# A nanobody against a bacterial BrnT family toxin

Target, a BrnT family toxin: MIPGFEWNEEKARTNLKKHGVSFTEAATVFDDPYSLIMDDPKHSFGEARFIILGYSAVNRLLLVVHCDRGATILIVSARGATPFERRYYERGF

Starting nanobody (VHH): QVQLQESGGGLVQPGGSLRLSCAASGFTSTFRYMGWFRQAPGKEREFVAASFLFDGSTNYADSVKGRFTISTDNAKNTVYLQMNSLNSGDTAVYYCAALLVFEENPLDEDNYGYWGQGTQVTVSS

Computed backbone of the complex, before any changes:
Amino acid sequence: MIPGFEWNEEKARTNLKKHGVSFTEAATVFDDPYSLIMDDPKHSFGEARFIILGYSAVNRLLLVVHCDRGATILIVSARGATPFERRYYERGF
Amino acid sequence: QVQLQESGGGLVQPGGSLRLSCAASGFTSTFRYMGWFRQAPGKEREFVAASFLFDGSTNYADSVKGRFTISTDNAKNTVYLQMNSLNSGDTAVYYCAALLVFEENPLDEDNYGYWGQGTQVTVSS
């Protein structure tokens, strides 16, 4: 795991409870060479938000919301991909 | 950047027809739906129609079913709204919008990430 991530610990605990995904696992998605990064235009107020869709180190396809903080990546939320998002990842629309 | 550009609005008589177009440019590969909303003077913006870009299935507001047809030309990144049998209740600014792959409900305007500037449709007697 490469240092270079930050997050709010309360959000991390809530996200784990709600979605079953730790932010530690979510950070590993950034090592997927086939990951897809896209803008999140609805939520890019003041600070640009992005979404990465990719496989974690434990082989789950995840959707991770994040912000670019320059030297670090702020993880905001993470969840398992939906069936449609899996089809999108696999087919490269 | 992603841009949506509507065209085809104008003045039309009751019972008449118009065809709206919305051309999308920029990175459009993340679009799941393209759709139309409208806002009449003094009213909230409301859903009109949406097309699921991956299989062509459609959703319509009850007030326009049977009169409006949404269609797409994927080669041109364009969505169309054919509006027939227009009446005064259809007078509004019509907005094109795109919903991205990580959103689900096309009826909810809050799920749309990109919007056009709007085109005026006026049905006058």

The site combines a helical surface carrying target F84 and Y88, a hydrophobic patch of strand residues M38, I51 and L63, and a more polar stretch running from D39 into the loop at P41 and K42. The starting nanobody meets the helical surface with all three CDRs, while CDR3 also reaches across the strands to the loop. Numbering is sequential along each chain and follows no antibody scheme.

Every structure and binding effect described here is predicted by computation, not measured. Each mutant is made from, and compared with, the best design so far, called the parent.

## The helical surface and the neighboring strands

V101M lengthens a CDR3 valine that sits against target M38, F84 and Y88. Predicted affinity decreases sharply, and the mutant cannot be placed reliably on the target. Methionine is still hydrophobic, so the likely trouble is shape: a long, flexible chain replaces a compact, branched one.

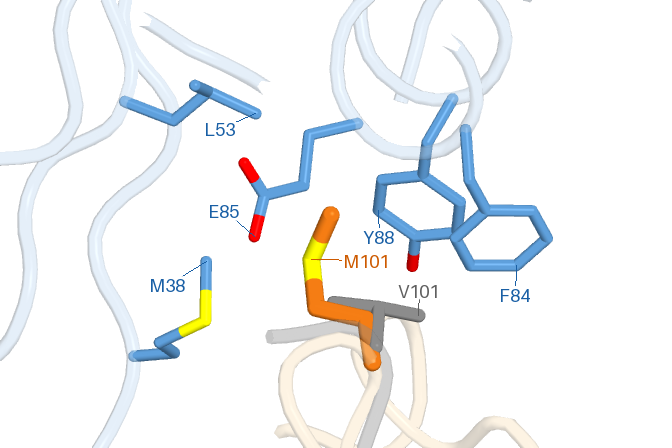
V101M is shown with the old side chain in gray, the new one in orange, and target M38, L53, F84, E85 and Y88 in blue. Each close-up shows one of several predicted models, with close polar atoms joined by dashes; the discussion ignores those that don't recur across predictions.

In CDR2, F52T replaces a ring that rests on target F84 with a small polar side chain. The mutant ranks worse. T52 keeps no lasting contact with the target, and although binder F54 picks up target Y88, that apparently does not repay the lost aromatic contact.

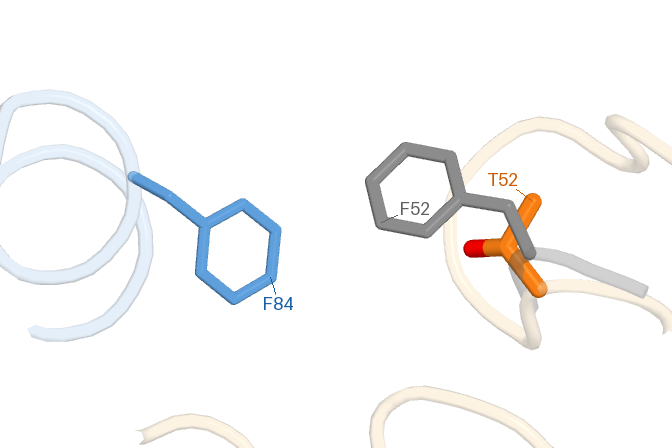
F52T is shown beside target F84.

T30S+F102S shrinks two binder residues: T30 in CDR1, which touches target M38, and F102 in CDR3, which covers M38 and I51. The pair is predicted to weaken binding greatly, and no dependable complex emerges. Both edits remove nonpolar surface from the strand patch, a plausible cause, though their shares cannot be separated.

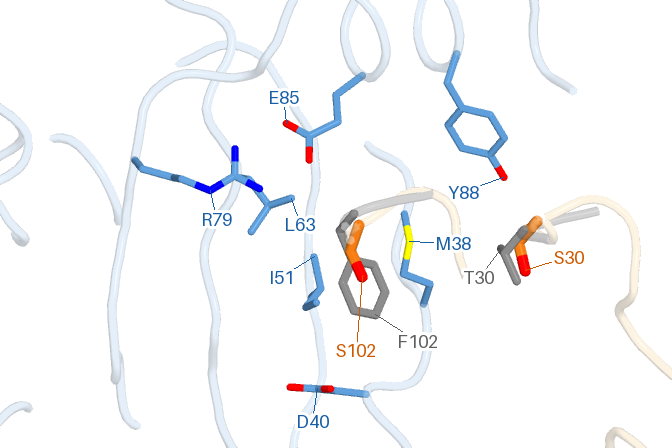
T30S+F102S is laid onto the parent's pose, near target M38, I51, L63 and Y88.

F52Y keeps the binder ring that meets target F84 and adds a hydroxyl at its tip. Predicted binding is much weaker, with the nanobody's position left uncertain. The hydroxyl may lack either room or a hydrogen-bonding partner.

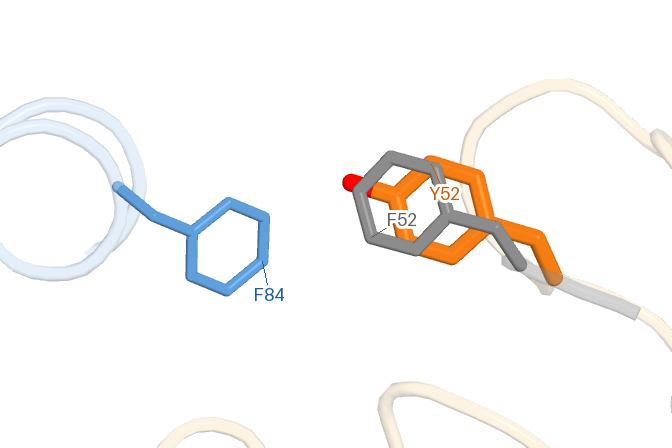
F52Y appears with target F84.

R32N shortens a CDR1 arginine that also lies against target F84. This mutant ranks far worse and yields no trustworthy model of the complex. Arginine can lay its long chain and flat guanidinium group along an aromatic ring, and asparagine probably cannot reach.

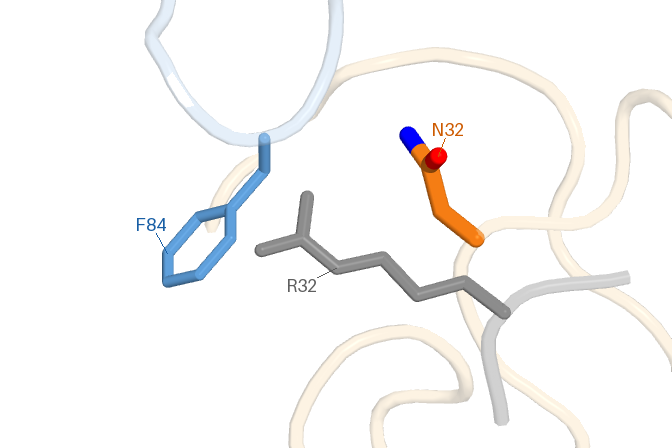
R32N is drawn next to target F84.

S29K puts a long, positive side chain on a CDR1 residue that makes a backbone hydrogen bond with target Y88. Predicted affinity decreases steeply, and the binding mode is unresolved. A backbone bond could in principle survive the substitution, so that contact alone does not explain the loss.

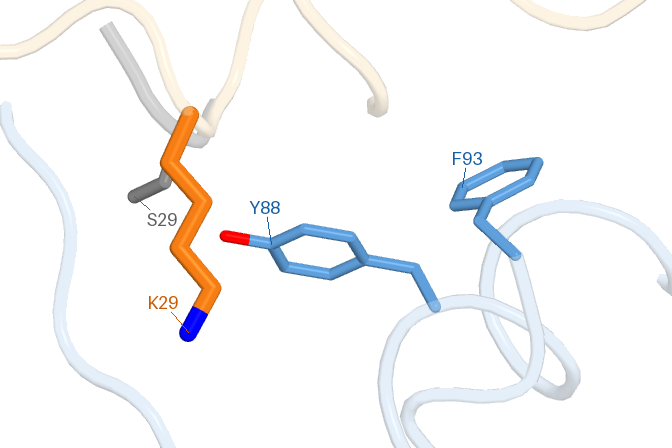
S29K is shown with target Y88 and F93.

F52I exchanges the binder ring on target F84 for a branched aliphatic group. The edit is predicted to weaken binding severely, leaving no reliable placement. With threonine, tyrosine and isoleucine all disfavored, the position seems to need a flat, wholly nonpolar ring.

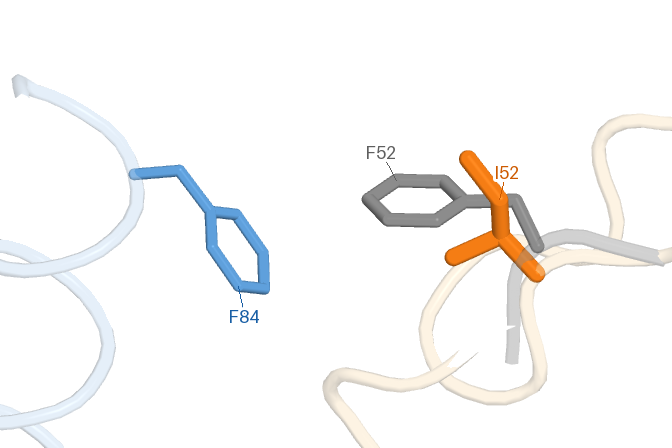
F52I is overlaid on the parent's pose beside target F84.

## CDR3, from the K42 loop to the hydrophobic patch

E103Q neutralizes a CDR3 glutamate that lies against target K42 and forms a salt bridge with it. Predicted binding is far weaker, and the complex is poorly defined. Glutamine is nearly the same size as glutamate, which points to the charge as the important feature.

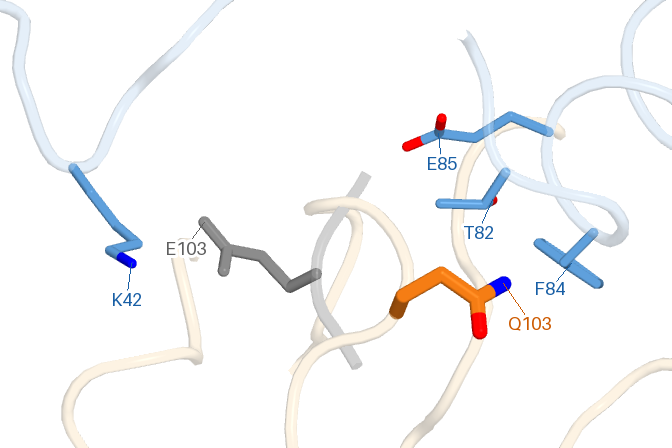
E103Q is laid onto the parent's pose, with target K42, T82, F84 and E85.

F102R+Y112F puts a charge in place of the binder ring on target M38 and I51, and removes the hydroxyl from a CDR3 tyrosine that only grazes K42. The mutant ranks much worse, with no convincing arrangement on the target. Arginine on a hydrophobic patch is a reasonable suspect, but neither edit is tested alone.

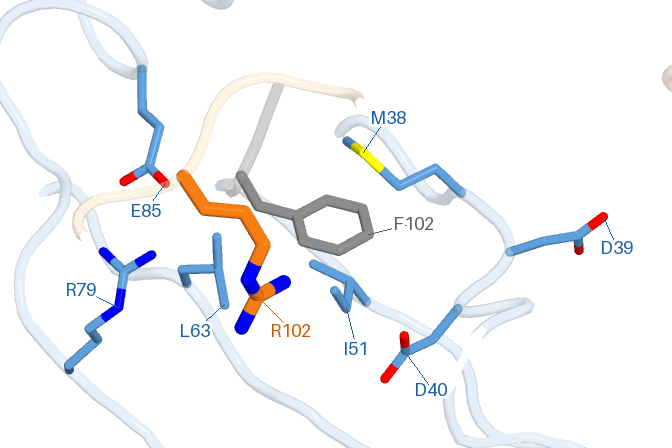
F102R is superimposed on the parent's pose among target M38, I51, L63 and R79.

V101I adds one carbon to the binder valine that contacts target M38, F84 and Y88. Predicted affinity increases, and this mutant becomes the parent. I101 keeps the same partners, binder F54 gains target Y88, and binder E103 loses its close packing against K42 while retaining the salt bridge. Unlike methionine, isoleucine preserves valine's β-branch, so it probably fills the space more fully with little added flexibility.

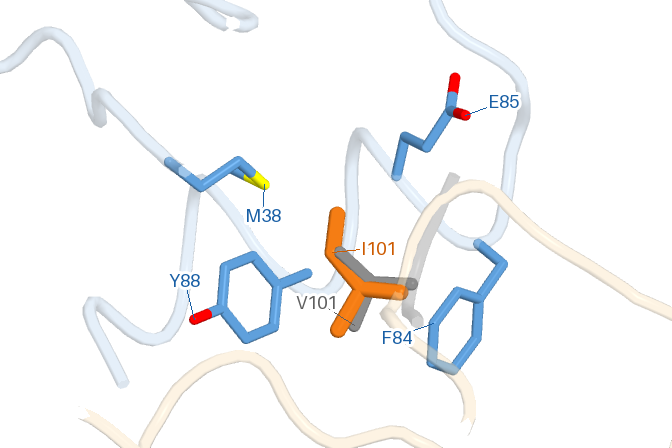
V101I is shown among target M38, F84, E85 and Y88.

E103Q is now made in the I101 background, where the glutamate's contact is the salt bridge to target K42. Predicted binding is weaker, though the drop is smaller than before. Q103 holds no persistent contact with the target. Losses in both backgrounds suggest that a neutral amide cannot stand in for the carboxylate.

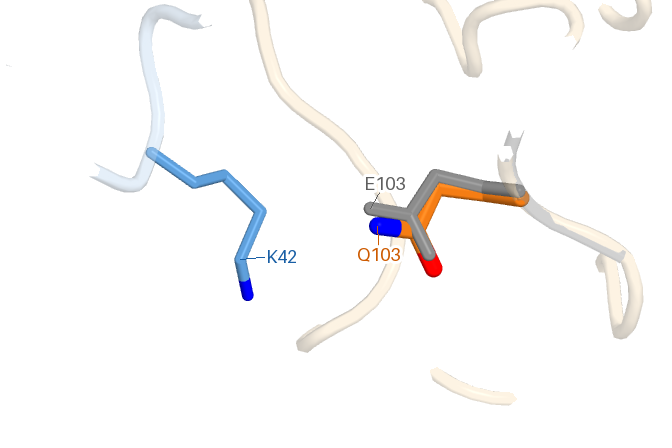
E103Q is drawn with target K42.

F54W+F102Y enlarges two binder rings. In the parent, F54 lies on target F84 and Y88, and F102 on M38, I51 and L63. Together the edits are predicted to strengthen binding, and both are carried forward. W54 keeps F84 and Y88, while Y102 stays on I51 and L63, loses M38 in this model, and forms a hydrogen bond to the backbone of target D39. The broader indole, the new bond or both could account for the gain.

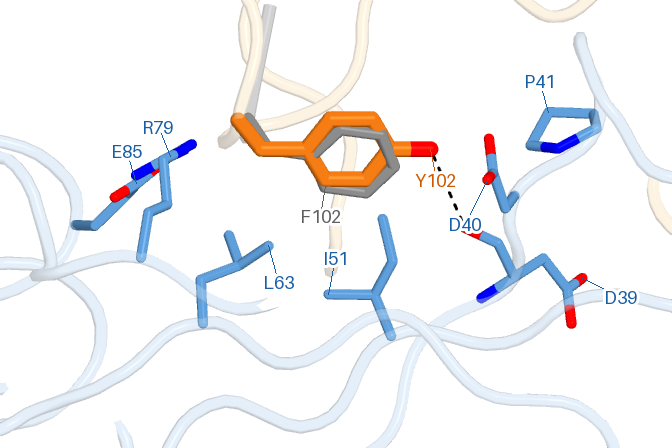
F102Y is shown with target D39, I51, L63 and their neighbors.

## Aromatic contacts and the rim by D39 and P41

R32E+Y112T reverses the charge of the binder arginine on target F84 and shrinks the tyrosine that skims K42. Predicted affinity decreases greatly, and the nanobody has no well-defined position. The result fits the preference for arginine suggested by R32N, but losing the ring at 112 could also contribute.

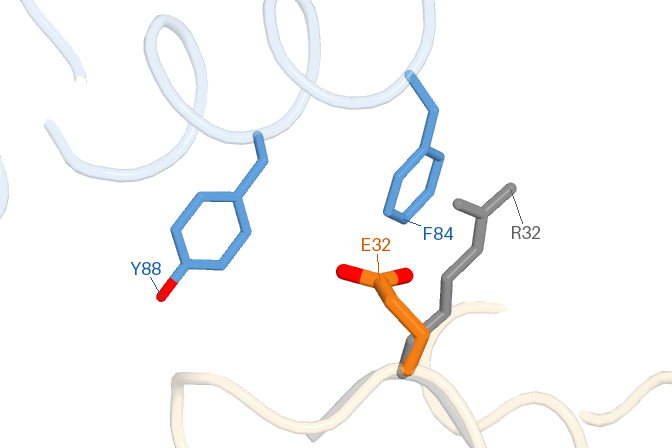
R32E is laid onto the parent's pose next to target F84 and Y88.

Y102I+N111K replaces the binder tyrosine that bonds to target D39 and covers I51 and L63, along with a CDR3 asparagine in marginal contact with K42. The mutant ranks far worse, and its modelled placement is unreliable. Isoleucine offers neither ring nor hydroxyl, and the new lysine may repel K42, so either edit could be responsible.

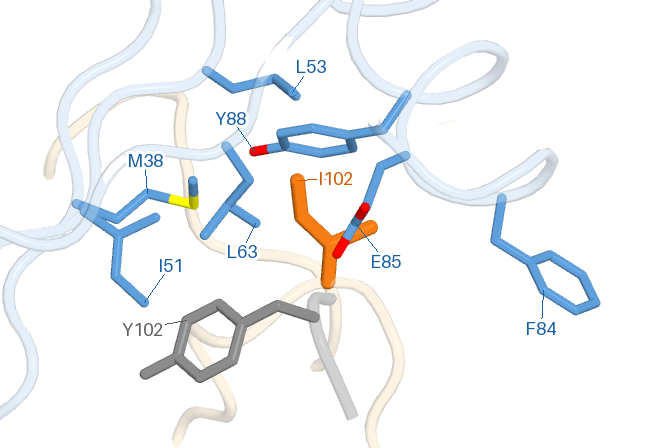
Y102I appears among target residues including M38, I51, L63 and F84.

Y102D changes only that tyrosine, with its bond to the target D39 backbone and its ring on I51 and L63. Predicted binding is much weaker, with no credible complex to inspect. A short, charged side chain presumably leaves the hydrophobic patch uncovered and is costly to bury there.

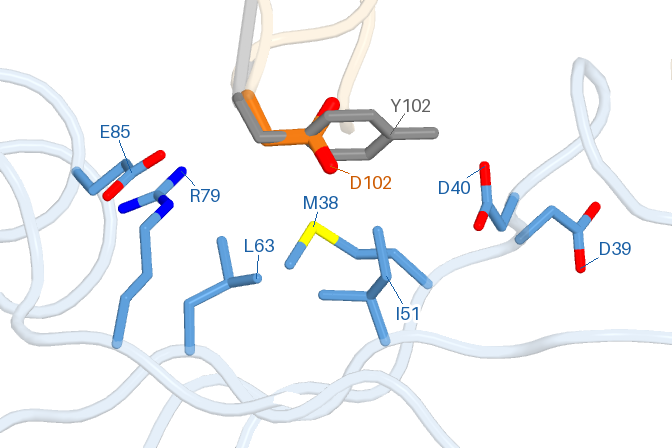
Y102D is overlaid on the parent's pose near target M38, D39, I51 and L63.

T30G+Y114F removes the CDR1 side chain touching target M38, and takes the hydroxyl from a CDR3 tyrosine that, in this parent, hydrogen-bonds to D39 and leans on P41. The combination is predicted to weaken binding sharply, and the docking becomes uncertain. Lost contact with M38, a more flexible CDR1 and a lost bond to D39 are all plausible causes.

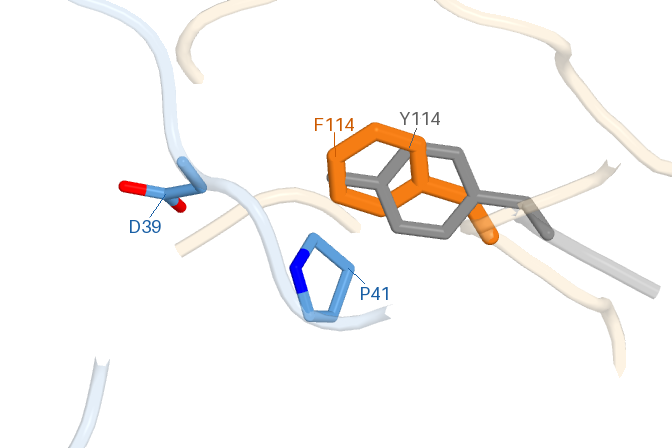
Y114F is shown beside target D39 and P41.

Y112W enlarges the CDR3 tyrosine that just brushes target K42. Predicted affinity decreases by a wide margin, and no secure binding mode appears. So slight a contact does not explain the result, though the tyrosine may help hold CDR3 in shape.

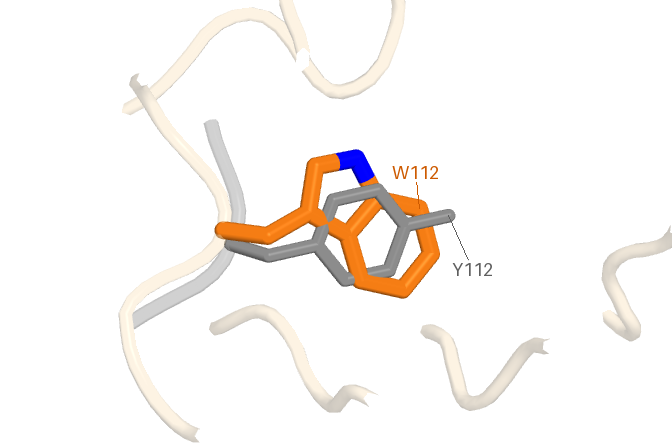
Y112W is laid onto the parent's pose, with no target residue close enough to draw.

L100M swaps the branched CDR3 leucine resting on target P41 for an unbranched side chain of similar volume. The mutant ranks better and becomes the parent. M100 leaves P41 and makes only glancing contact with target D39, so its own contacts do not account for the gain. Its flexibility may let neighboring CDR3 residues settle more comfortably.

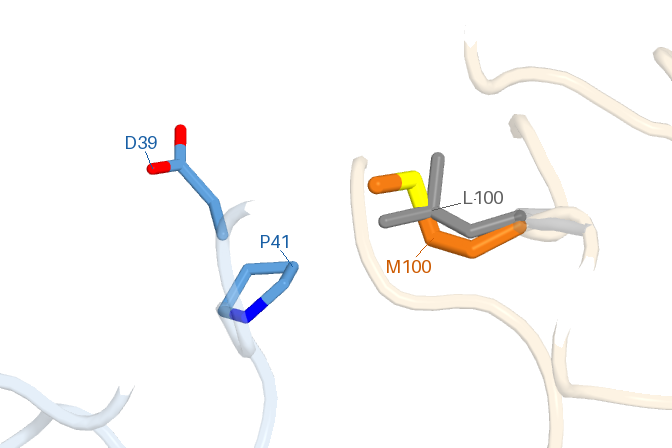
L100M is drawn with target D39 and P41.

## The interface as a whole

The best design carries F54W+L100M+V101I+F102Y: QVQLQESGGGLVQPGGSLRLSCAASGFTSTFRYMGWFRQAPGKEREFVAASFLWDGSTNYADSVKGRFTISTDNAKNTVYLQMNSLNSGDTAVYYCAALMIYEENPLDEDNYGYWGQGTQVTVSS

It ranks far better than the starting nanobody, and its interface is predicted with moderate confidence. In this model, binder W54 also reaches target R91, and Y102 touches M38 as well as I51 and L63.

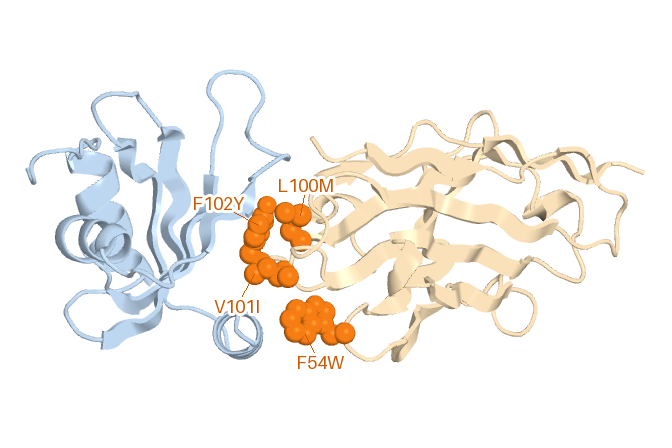
The whole final complex is shown with the target in pale blue, the binder in pale orange, and side chains that differ from the start as orange spheres.

The predictions favor a binder that covers the target's helical surface and strands with closely fitted, mostly hydrophobic side chains. Binder position 101 bridges the two and does best with β-branched isoleucine. Around target F84, the preferred residues are phenylalanine at 52 and arginine at 32. Tryptophan at 54 and tyrosine at 102 are favored as a pair, the first spreading over the helical surface and the second covering the strands while bonding to the D39 backbone.

Toward the target loop, the models favor a negative charge at binder 103, opposite K42, and methionine over leucine at 100. The best design also retains binder S29 on target Y88, T30 on M38, D110 on K42, and Y114 on D39 and P41, although their individual contributions are less well established.

The predictions argue against small or charged residues at 102, methionine at 101, lysine at 29, and even an added hydroxyl at 52. They also advise care at the rim, since every mutant that alters binder Y112 ranks far worse despite how little of the target it touches.